A phenylalanine sits one residue from the end of the target chain, its aromatic ring carried on a short tail beyond the helices. That tail, a nearby loop and a largely hydrophobic helical surface form the site considered here, on a putative mitochondrial pentatricopeptide repeat protein from oak (Quercus), annotated At1g12700.

The target, possibly one domain of the full protein: MTLFLEMEDKRLDCDIVIYNILIDGFCNIGELTTAREIFSGLPTKRLQPNVQTYNIMIEGFCKNGLVDEASELLEKMDSNGCSPNERTYNTIIQGLLQHSETSKATKYLKIMVDKCFSTNATTATMFIDLLLSNQVDENIRELLPKFG

The starting design, a 71-residue minibinder: SKMLKFLKKFVKKNIDDKDEKKVLNKVIKALEKGKISEKEAIDKVIFVMILGPGFSNEEIKLFEKEVKKVQ

Computed backbone of the complex, before any changes:
Amino acid sequence: MTLFLEMEDKRLDCDIVIYNILIDGFCNIGELTTAREIFSGLPTKRLQPNVQTYNIMIEGFCKNGLVDEASELLEKMDSNGCSPNERTYNTIIQGLLQHSETSKATKYLKIMVDKCFSTNATTATMFIDLLLSNQVDENIRELLPKFG
Amino acid sequence: SKMLKFLKKFVKKNIDDKDEKKVLNKVIKALEKGKISEKEAIDKVIFVMILGPGFSNEEIKLFEKEVKKVQ
């Protein structure tokens, strides 16, 4: 925060990459109120959030247990000019699974498959662990016939 | 079992990614311990192949063909 305030005070130009770094930093220390304020203030600085900005906020919400807010933000990305990408879906799925929201995670997995996106190893491991522990979501079975 | 031996050989020979091997070996170990059926193990291997970036639809169909020969 102090270095950031010095940059603004000296009227240095800040681009979206710098704000993404700041937002990520505040999310990682659990200061979501500050991260939200920075995110919401981007339009007043004539900056548009990019996909990385959304992914940082979604991950920050998930790490702090606010998975419903992460889902709401993802659902608004298209109307705000940003299409969720492969990383976006891997991030939200991991957050949902970590907070026992298996049905919502499976919903996003189906969307990933429809978009020809791939899970990363972490996401795949989480789903296999659930399947092996008999916490099977019936929606996962619907994905298997597509290859029969 | 013939199926267990086939799956172990398939993963060792055809899967290069270390993390994908770890996921598939969890499935194989569960089959070996009798925690899941052969059908469940096959379905879970196919699930990993679909979700990962490493396998084409043709390769998945070939895997299914080879599994049927063991069954």

Structures and outcomes alike are computed, not measured, with each effect resting on how a model rates the predicted interface. Every variant is made from the working design, the best so far, and compared with it. Residues numbered above 71 always belong to the target.

## Position 52

The first mutation is glycine 52 to phenylalanine, in the binder's third helix. The starting design has no reliable modelled pose, so the glycine has no contacts to report.

The variant is a better predicted binder and becomes the working design. Phe52 rests against the target's Ala121 and Ala124, whose small side chains probably leave room for a ring to cover them.

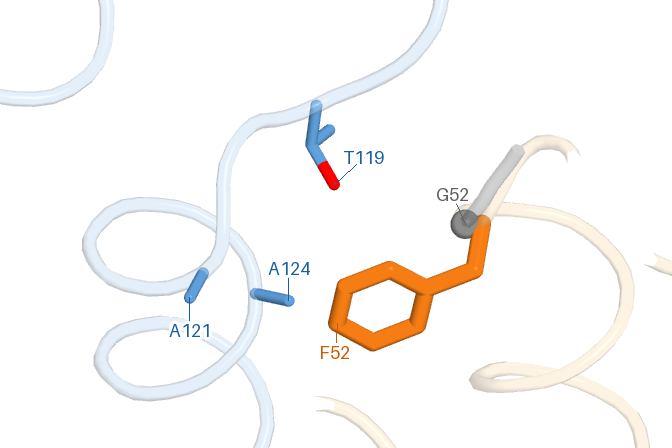
Glycine 52 to phenylalanine near Thr119, Ala121 and Ala124, with the old side chain in gray, the new one in orange and target residues in blue. Dashes in these pictures mark polar contacts in a single prediction; only those that persist from model to model count as bonds in the text.

## Positions 50 and 68

This variant pairs isoleucine 50 to phenylalanine with lysine 68 to arginine. Ile50, in helix 3, touches the target's Pro145, and Lys68, in helix 4, lies against Phe147.

Together they are predicted to be harmless, without being helpful, and neither is kept. Phe50 adds Val113 and Leu143 to its contacts, while Arg68 finds no consistent partner. The binder's Ile60 picks up Phe147, but Val27, Ile42 and Ile46 each lose a contact, so gains and losses may cancel.

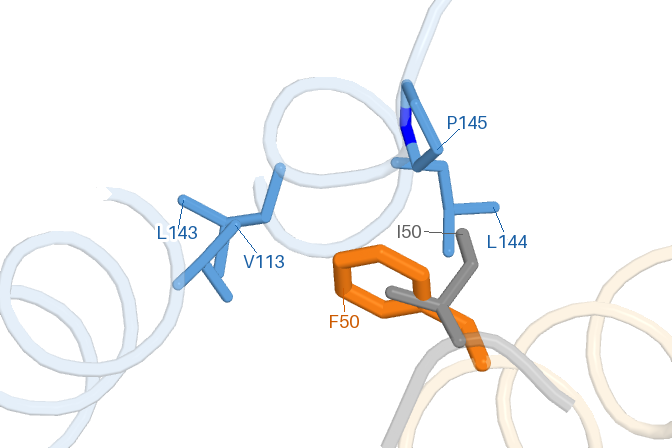
Isoleucine 50 to phenylalanine, with the target's Val113, Leu143, Leu144 and Pro145.

## Position 53

Proline 53 to lysine replaces a helix 3 residue that leans on the target's Ser118.

The predicted effect is positive, and the lysine is carried forward. It still touches Ser118 and forms a salt bridge with Glu86, although the binder's Val67 and Lys68 let go of Phe147. The charge pair could explain the gain, as could removing a proline from a helix.

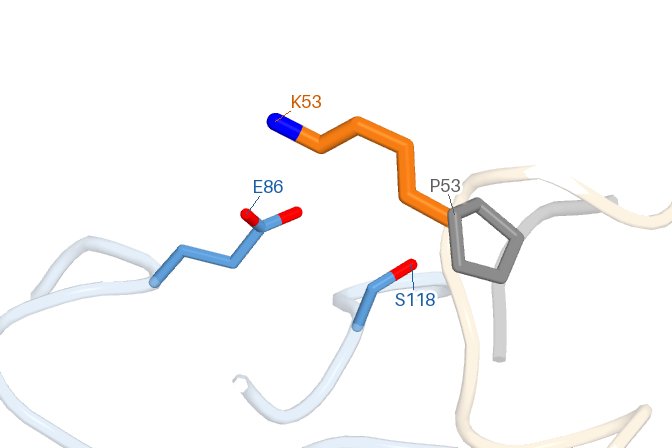
Proline 53 to lysine, with the target's Glu86 and Ser118.

## Position 43

Asp43, in the binder's third helix, only grazes the target's Leu144. The mutation here is aspartate 43 to methionine.

Predicted binding is about the same, so the aspartate stays. Met43 settles against Pro145, but a hydrophobic contact at this spot appears to add little.

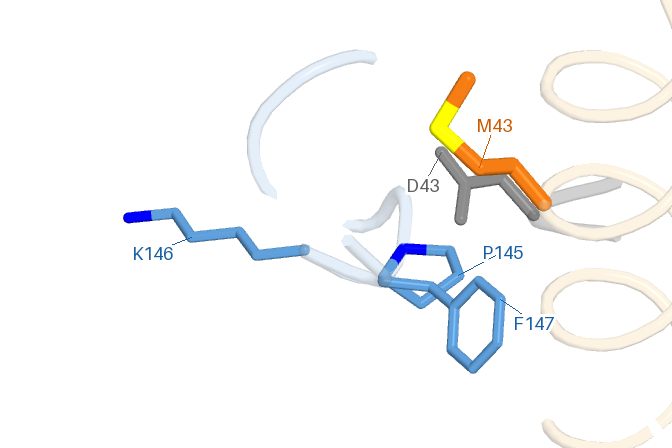
Aspartate 43 to methionine, beside the target's Pro145, Lys146 and Phe147.

## Position 64

Glutamate 64 to aspartate shortens a helix 4 side chain that lies against the target's Phe147.

The predicted effect is neutral, and the working design is unchanged. Asp64 keeps both the charge and the contact, suggesting that the exact length matters little.

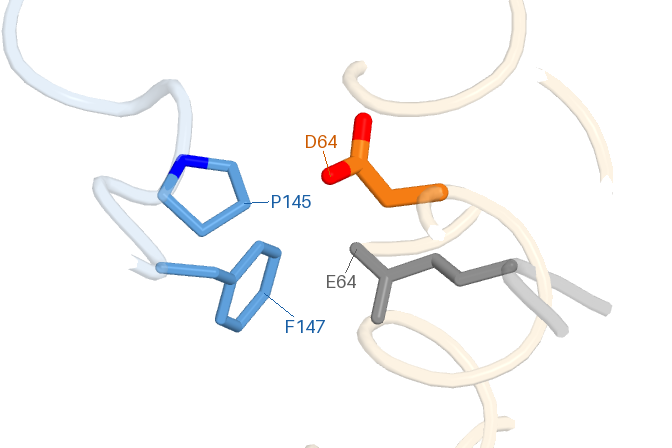
Glutamate 64 to aspartate, with the target's Pro145 and Phe147.

## Positions 26 and 46

Lysine 26 to glutamine comes together with isoleucine 46 to valine. Lys26, in helix 2, forms a salt bridge with the target's Asp129, and Ile46, in helix 3, touches Phe147.

This variant is a poorer predicted binder and is dropped. The model no longer places it with confidence. Glutamine cannot form a salt bridge and valine offers less hydrophobic surface, so either could be responsible.

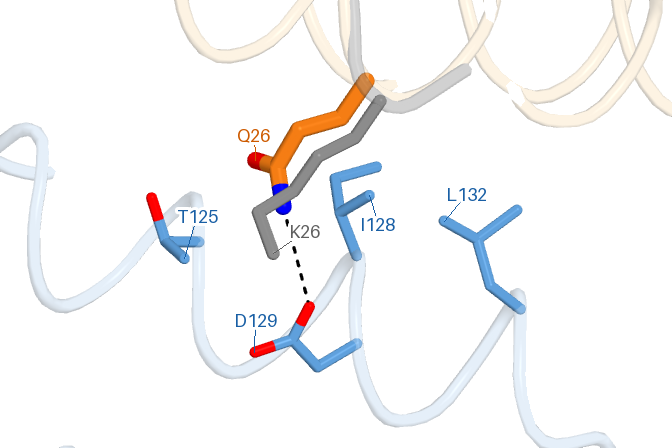
Lysine 26 to glutamine, with the target's Thr125, Ile128, Asp129 and Leu132.

## Position 23

Valine 23 to histidine alters a helix 2 residue nestled against the target's Ala124 and Ile128.

The mutation is predicted to be very harmful, and the valine remains. No dependable pose emerges, but a larger, polar ring is plausibly a poor fit for this close hydrophobic contact.

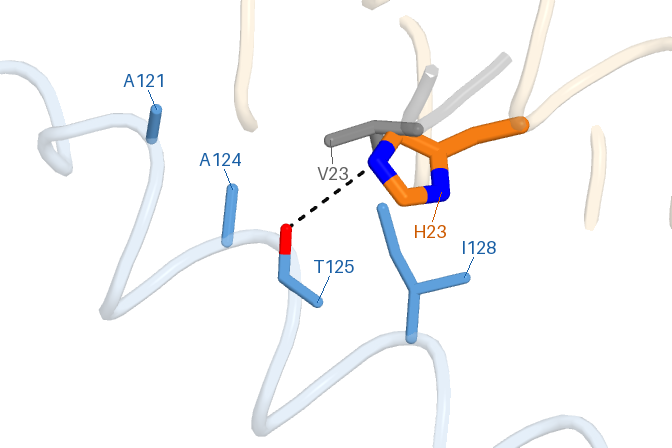
Valine 23 to histidine, with the target's Ala121, Ala124, Thr125 and Ile128.

## Position 55

Phe55 sits in a binder loop and makes no lasting contact with the target. The mutation is phenylalanine 55 to asparagine.

The variant is predicted to bind more tightly and becomes the working design. Asn55 only brushes Val113 and Asp114, too little to explain the gain. Asparagine may simply suit the shape of the loop better.

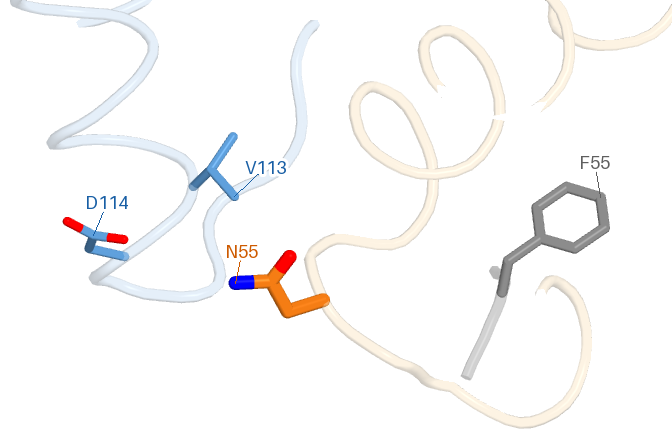
Phenylalanine 55 to asparagine near the target's Val113 and Asp114, with the old binder laid onto the new pose.

## Position 52 again

Phenylalanine 52 to histidine swaps one ring for another. In the working design, Phe52 covers the target's Ala124 and makes a hydrogen bond to Ser118 involving the backbone.

The predicted effect is negative, so the phenylalanine stays. His52 retains just a faint contact with Ser118, and the binder's Ile46 loses Pro145. With both glycine and histidine faring worse, this position seems to favor a large nonpolar side chain.

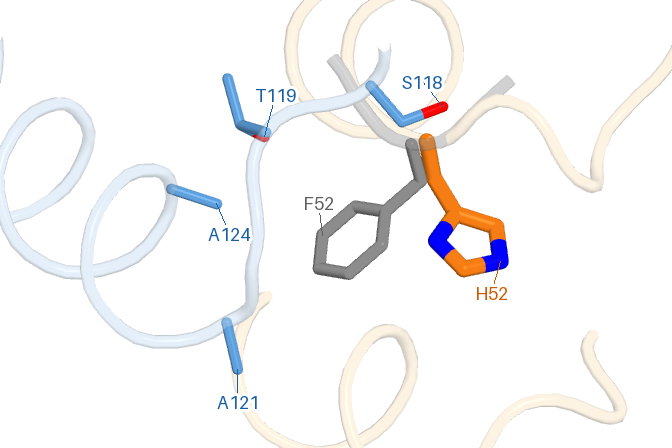
Phenylalanine 52 to histidine, with the target's Ser118, Thr119, Ala121 and Ala124.

## Positions 36 and 54

Two binder loop residues change: isoleucine 36 to alanine and glycine 54 to alanine. Ile36 rests on the target's Leu132, while Gly54 has no regular partner.

The result is a much poorer predicted binder, and both are discarded. Ala36 hardly reaches Leu132, Ala54 skims Val113, Cys116 and Phe117, and the binder's Ile50 loses Pro145. Lost packing or a loop deprived of glycine's flexibility could each account for the drop.

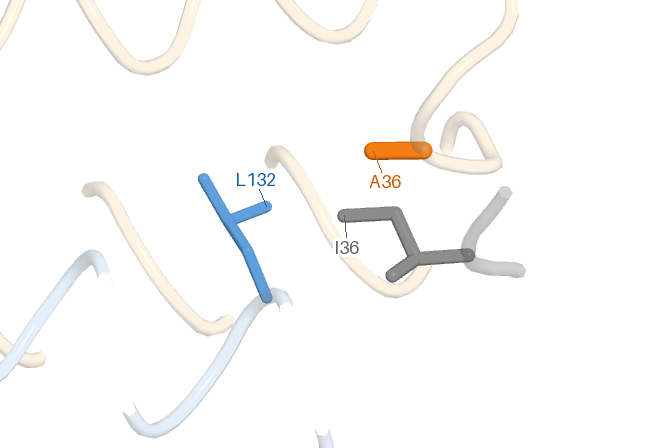
Isoleucine 36 to alanine, beside the target's Leu132.

## Positions 43 and 50

Aspartate 43 to histidine is combined with isoleucine 50 to alanine. Asp43 is at the fringe of the target's Leu144, and Ile50 now contacts both Val113 and Pro145.

The pair is predicted to be harmful and is not kept. His43 lightly touches Leu144 and Phe147, while Ala50 loses steady contact altogether. Since position 43 tolerated methionine, the alanine is the likelier cause, though it is not tested alone.

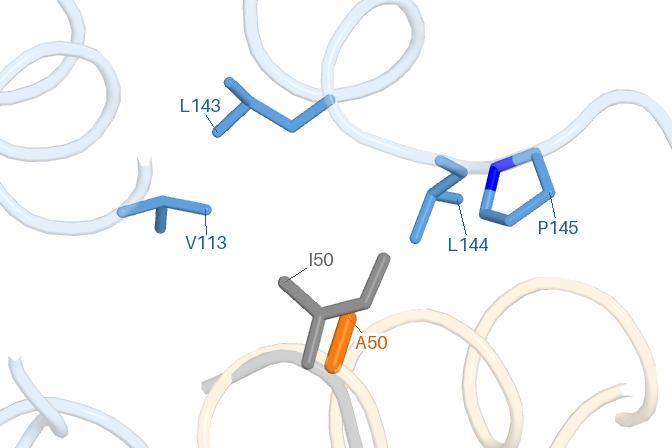
Isoleucine 50 to alanine, with the target's Val113, Leu143, Leu144 and Pro145.

## Position 23 again

Valine 23 to alanine trims a side chain that, in the current working design, touches the target's Ile128.

This variant is predicted to bind much more weakly and is set aside. Ala23 still reaches Ile128, but the binder's Val27 loses that residue, and Ala30 and Ile36 both lose Leu132. Taken with the histidine result, this suggests that a medium-sized hydrophobic residue helps seat the whole of helix 2.

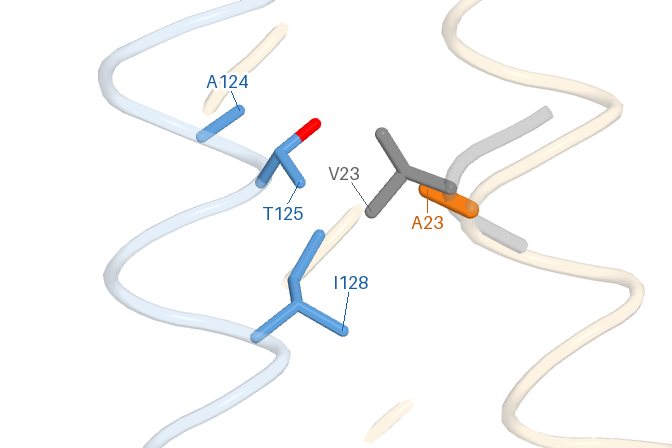
Valine 23 to alanine, with the target's Ala124, Thr125 and Ile128.

## Position 51

The mutation is leucine 51 to histidine, in helix 3. Leu51 fits against the target's Leu109, Thr119 and Ala124 and is hydrogen bonded to Thr119, including backbone to backbone.

The predicted effect is strongly negative, and the leucine stays. His51 touches only Thr119, without the hydrogen bonds. The binder's Asp43 gains Ile140 and a salt bridge with Arg141, Ile46 trades Pro145 and Phe147 for Leu144, and Ile50 loses Val113. A polar ring in this hydrophobic spot seems to shift the entire helix.

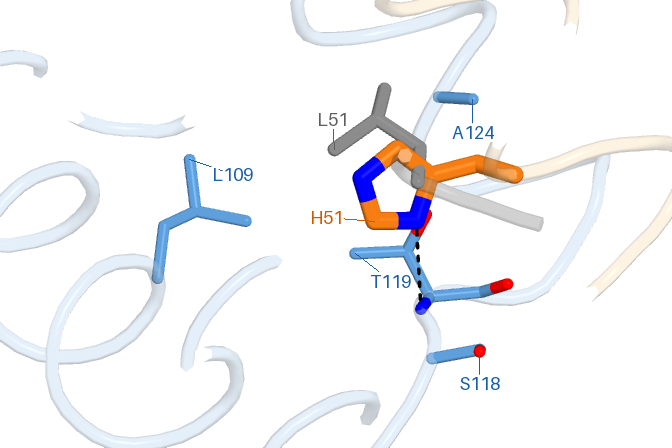
Leucine 51 to histidine, with the target's Leu109, Ser118, Thr119 and Ala124.

## Positions 26 and 44

Here the mutations are lysine 26 to arginine and lysine 44 to methionine. Lys26 pairs with the target's Asp129, while Lys44, in helix 3, lies across Leu131 and Leu132.

The variant is a far better predicted binder, and both mutations join the working design. Arg26 keeps the salt bridge and adds Thr125, and Met44 covers the same two leucines without bringing a charge to them. Either could drive the gain. Elsewhere in the binder, Asp43 gains a hydrogen bond to the backbone of Phe147 and Phe52 reaches Asn120, while Val23 and Phe47 lose Ile128.

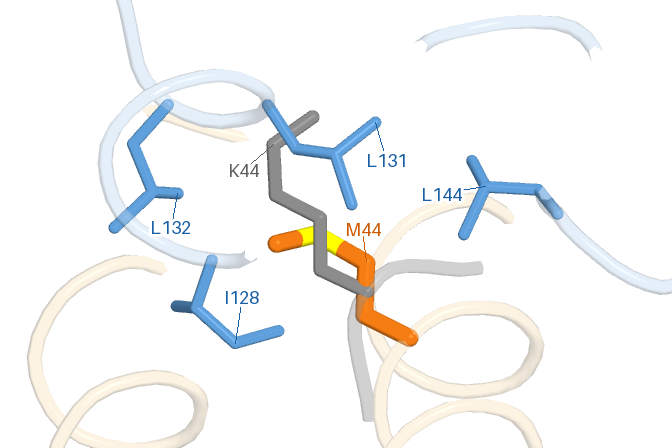
Lysine 44 to methionine, with the target's Ile128, Leu131, Leu132 and Leu144.

## Positions 47 and 51

Phenylalanine 47 to histidine accompanies leucine 51 to isoleucine. Phe47 is surrounded by the target's Leu109, Phe127, Leu131, Leu143, Leu144 and Pro145. Leu51 touches Leu109, Thr119 and Ala124 and retains its backbone hydrogen bond with Thr119.

The combination is predicted to be very harmful and is dropped. Its pose is too uncertain to read contacts from. Histidine probably suits such a greasy pocket poorly, though isoleucine's different branching may also contribute.

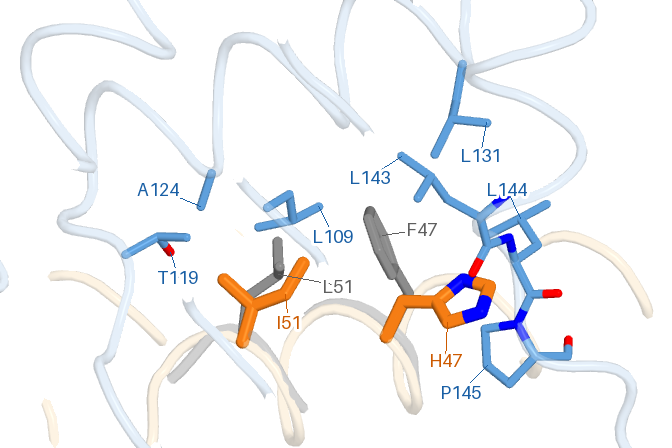
Phenylalanine 47 to histidine and leucine 51 to isoleucine near the target's Leu109, Thr119, Leu131 and Pro145, with the variant laid onto the earlier design's pose.

## Position 44

Methionine 44 to leucine changes the binder side chain that spans the target's Leu131 and Leu132.

The variant is predicted to bind more weakly, so the methionine remains. Leu44 touches only Leu131, and the binder's Asp43 loses Leu144. Lysine and methionine both reach the two leucines, so a long, unbranched shape appears to matter here.

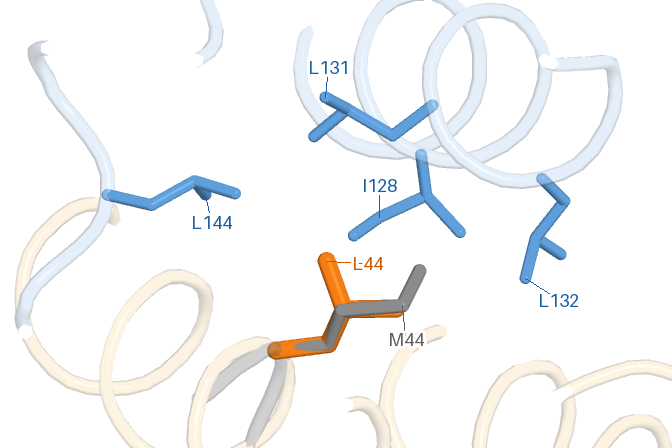
Methionine 44 to leucine, with the target's Ile128, Leu131, Leu132 and Leu144.

## What this target wants

The best design carries Arg26, Met44, Phe52, Lys53 and Asn55. It is a far better predicted binder than the start, with a confidently modelled interface.

Its sequence: SKMLKFLKKFVKKNIDDKDEKKVLNRVIKALEKGKISEKEAIDMVIFVMILFKGNSNEEIKLFEKEVKKVQ

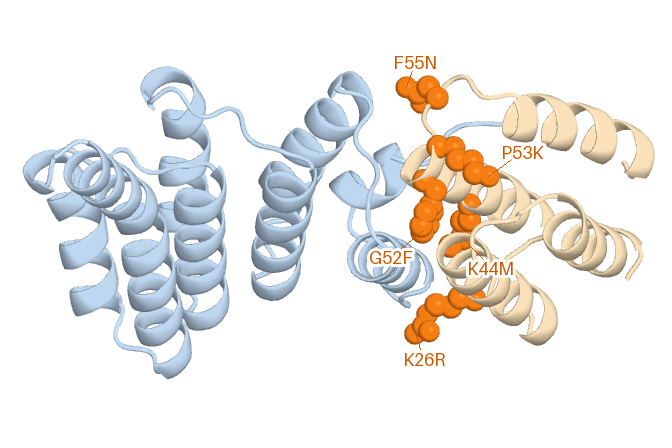
The whole final complex, with the target in pale blue, the binder in pale orange and side chains that differ from the start as orange spheres.

The predictions favor a hydrophobic core on the binder's third helix: phenylalanine at 47 in the leucine-rich pocket, leucine at 51 against Leu109 and Thr119, a nonpolar ring at 52 over Ala124, and methionine at 44 across Leu131 and Leu132. Helix 2 does best with valine at 23.

Paired mutations suggest, less firmly, a positive charge at 26 facing Asp129, a sizeable hydrophobic residue at 36 on Leu132, and others at 46 and 50 against the target's tail. Lysine at 53 and asparagine at 55 are also favored, although neither makes a firm contact in the final model. Positions 43 and 64, near Phe147, each tolerate a substitution.

What the predictions discourage is histidine in the hydrophobic contacts, trimming those side chains to alanine, and a shorter, branched residue where the binder has to span the target's two leucines.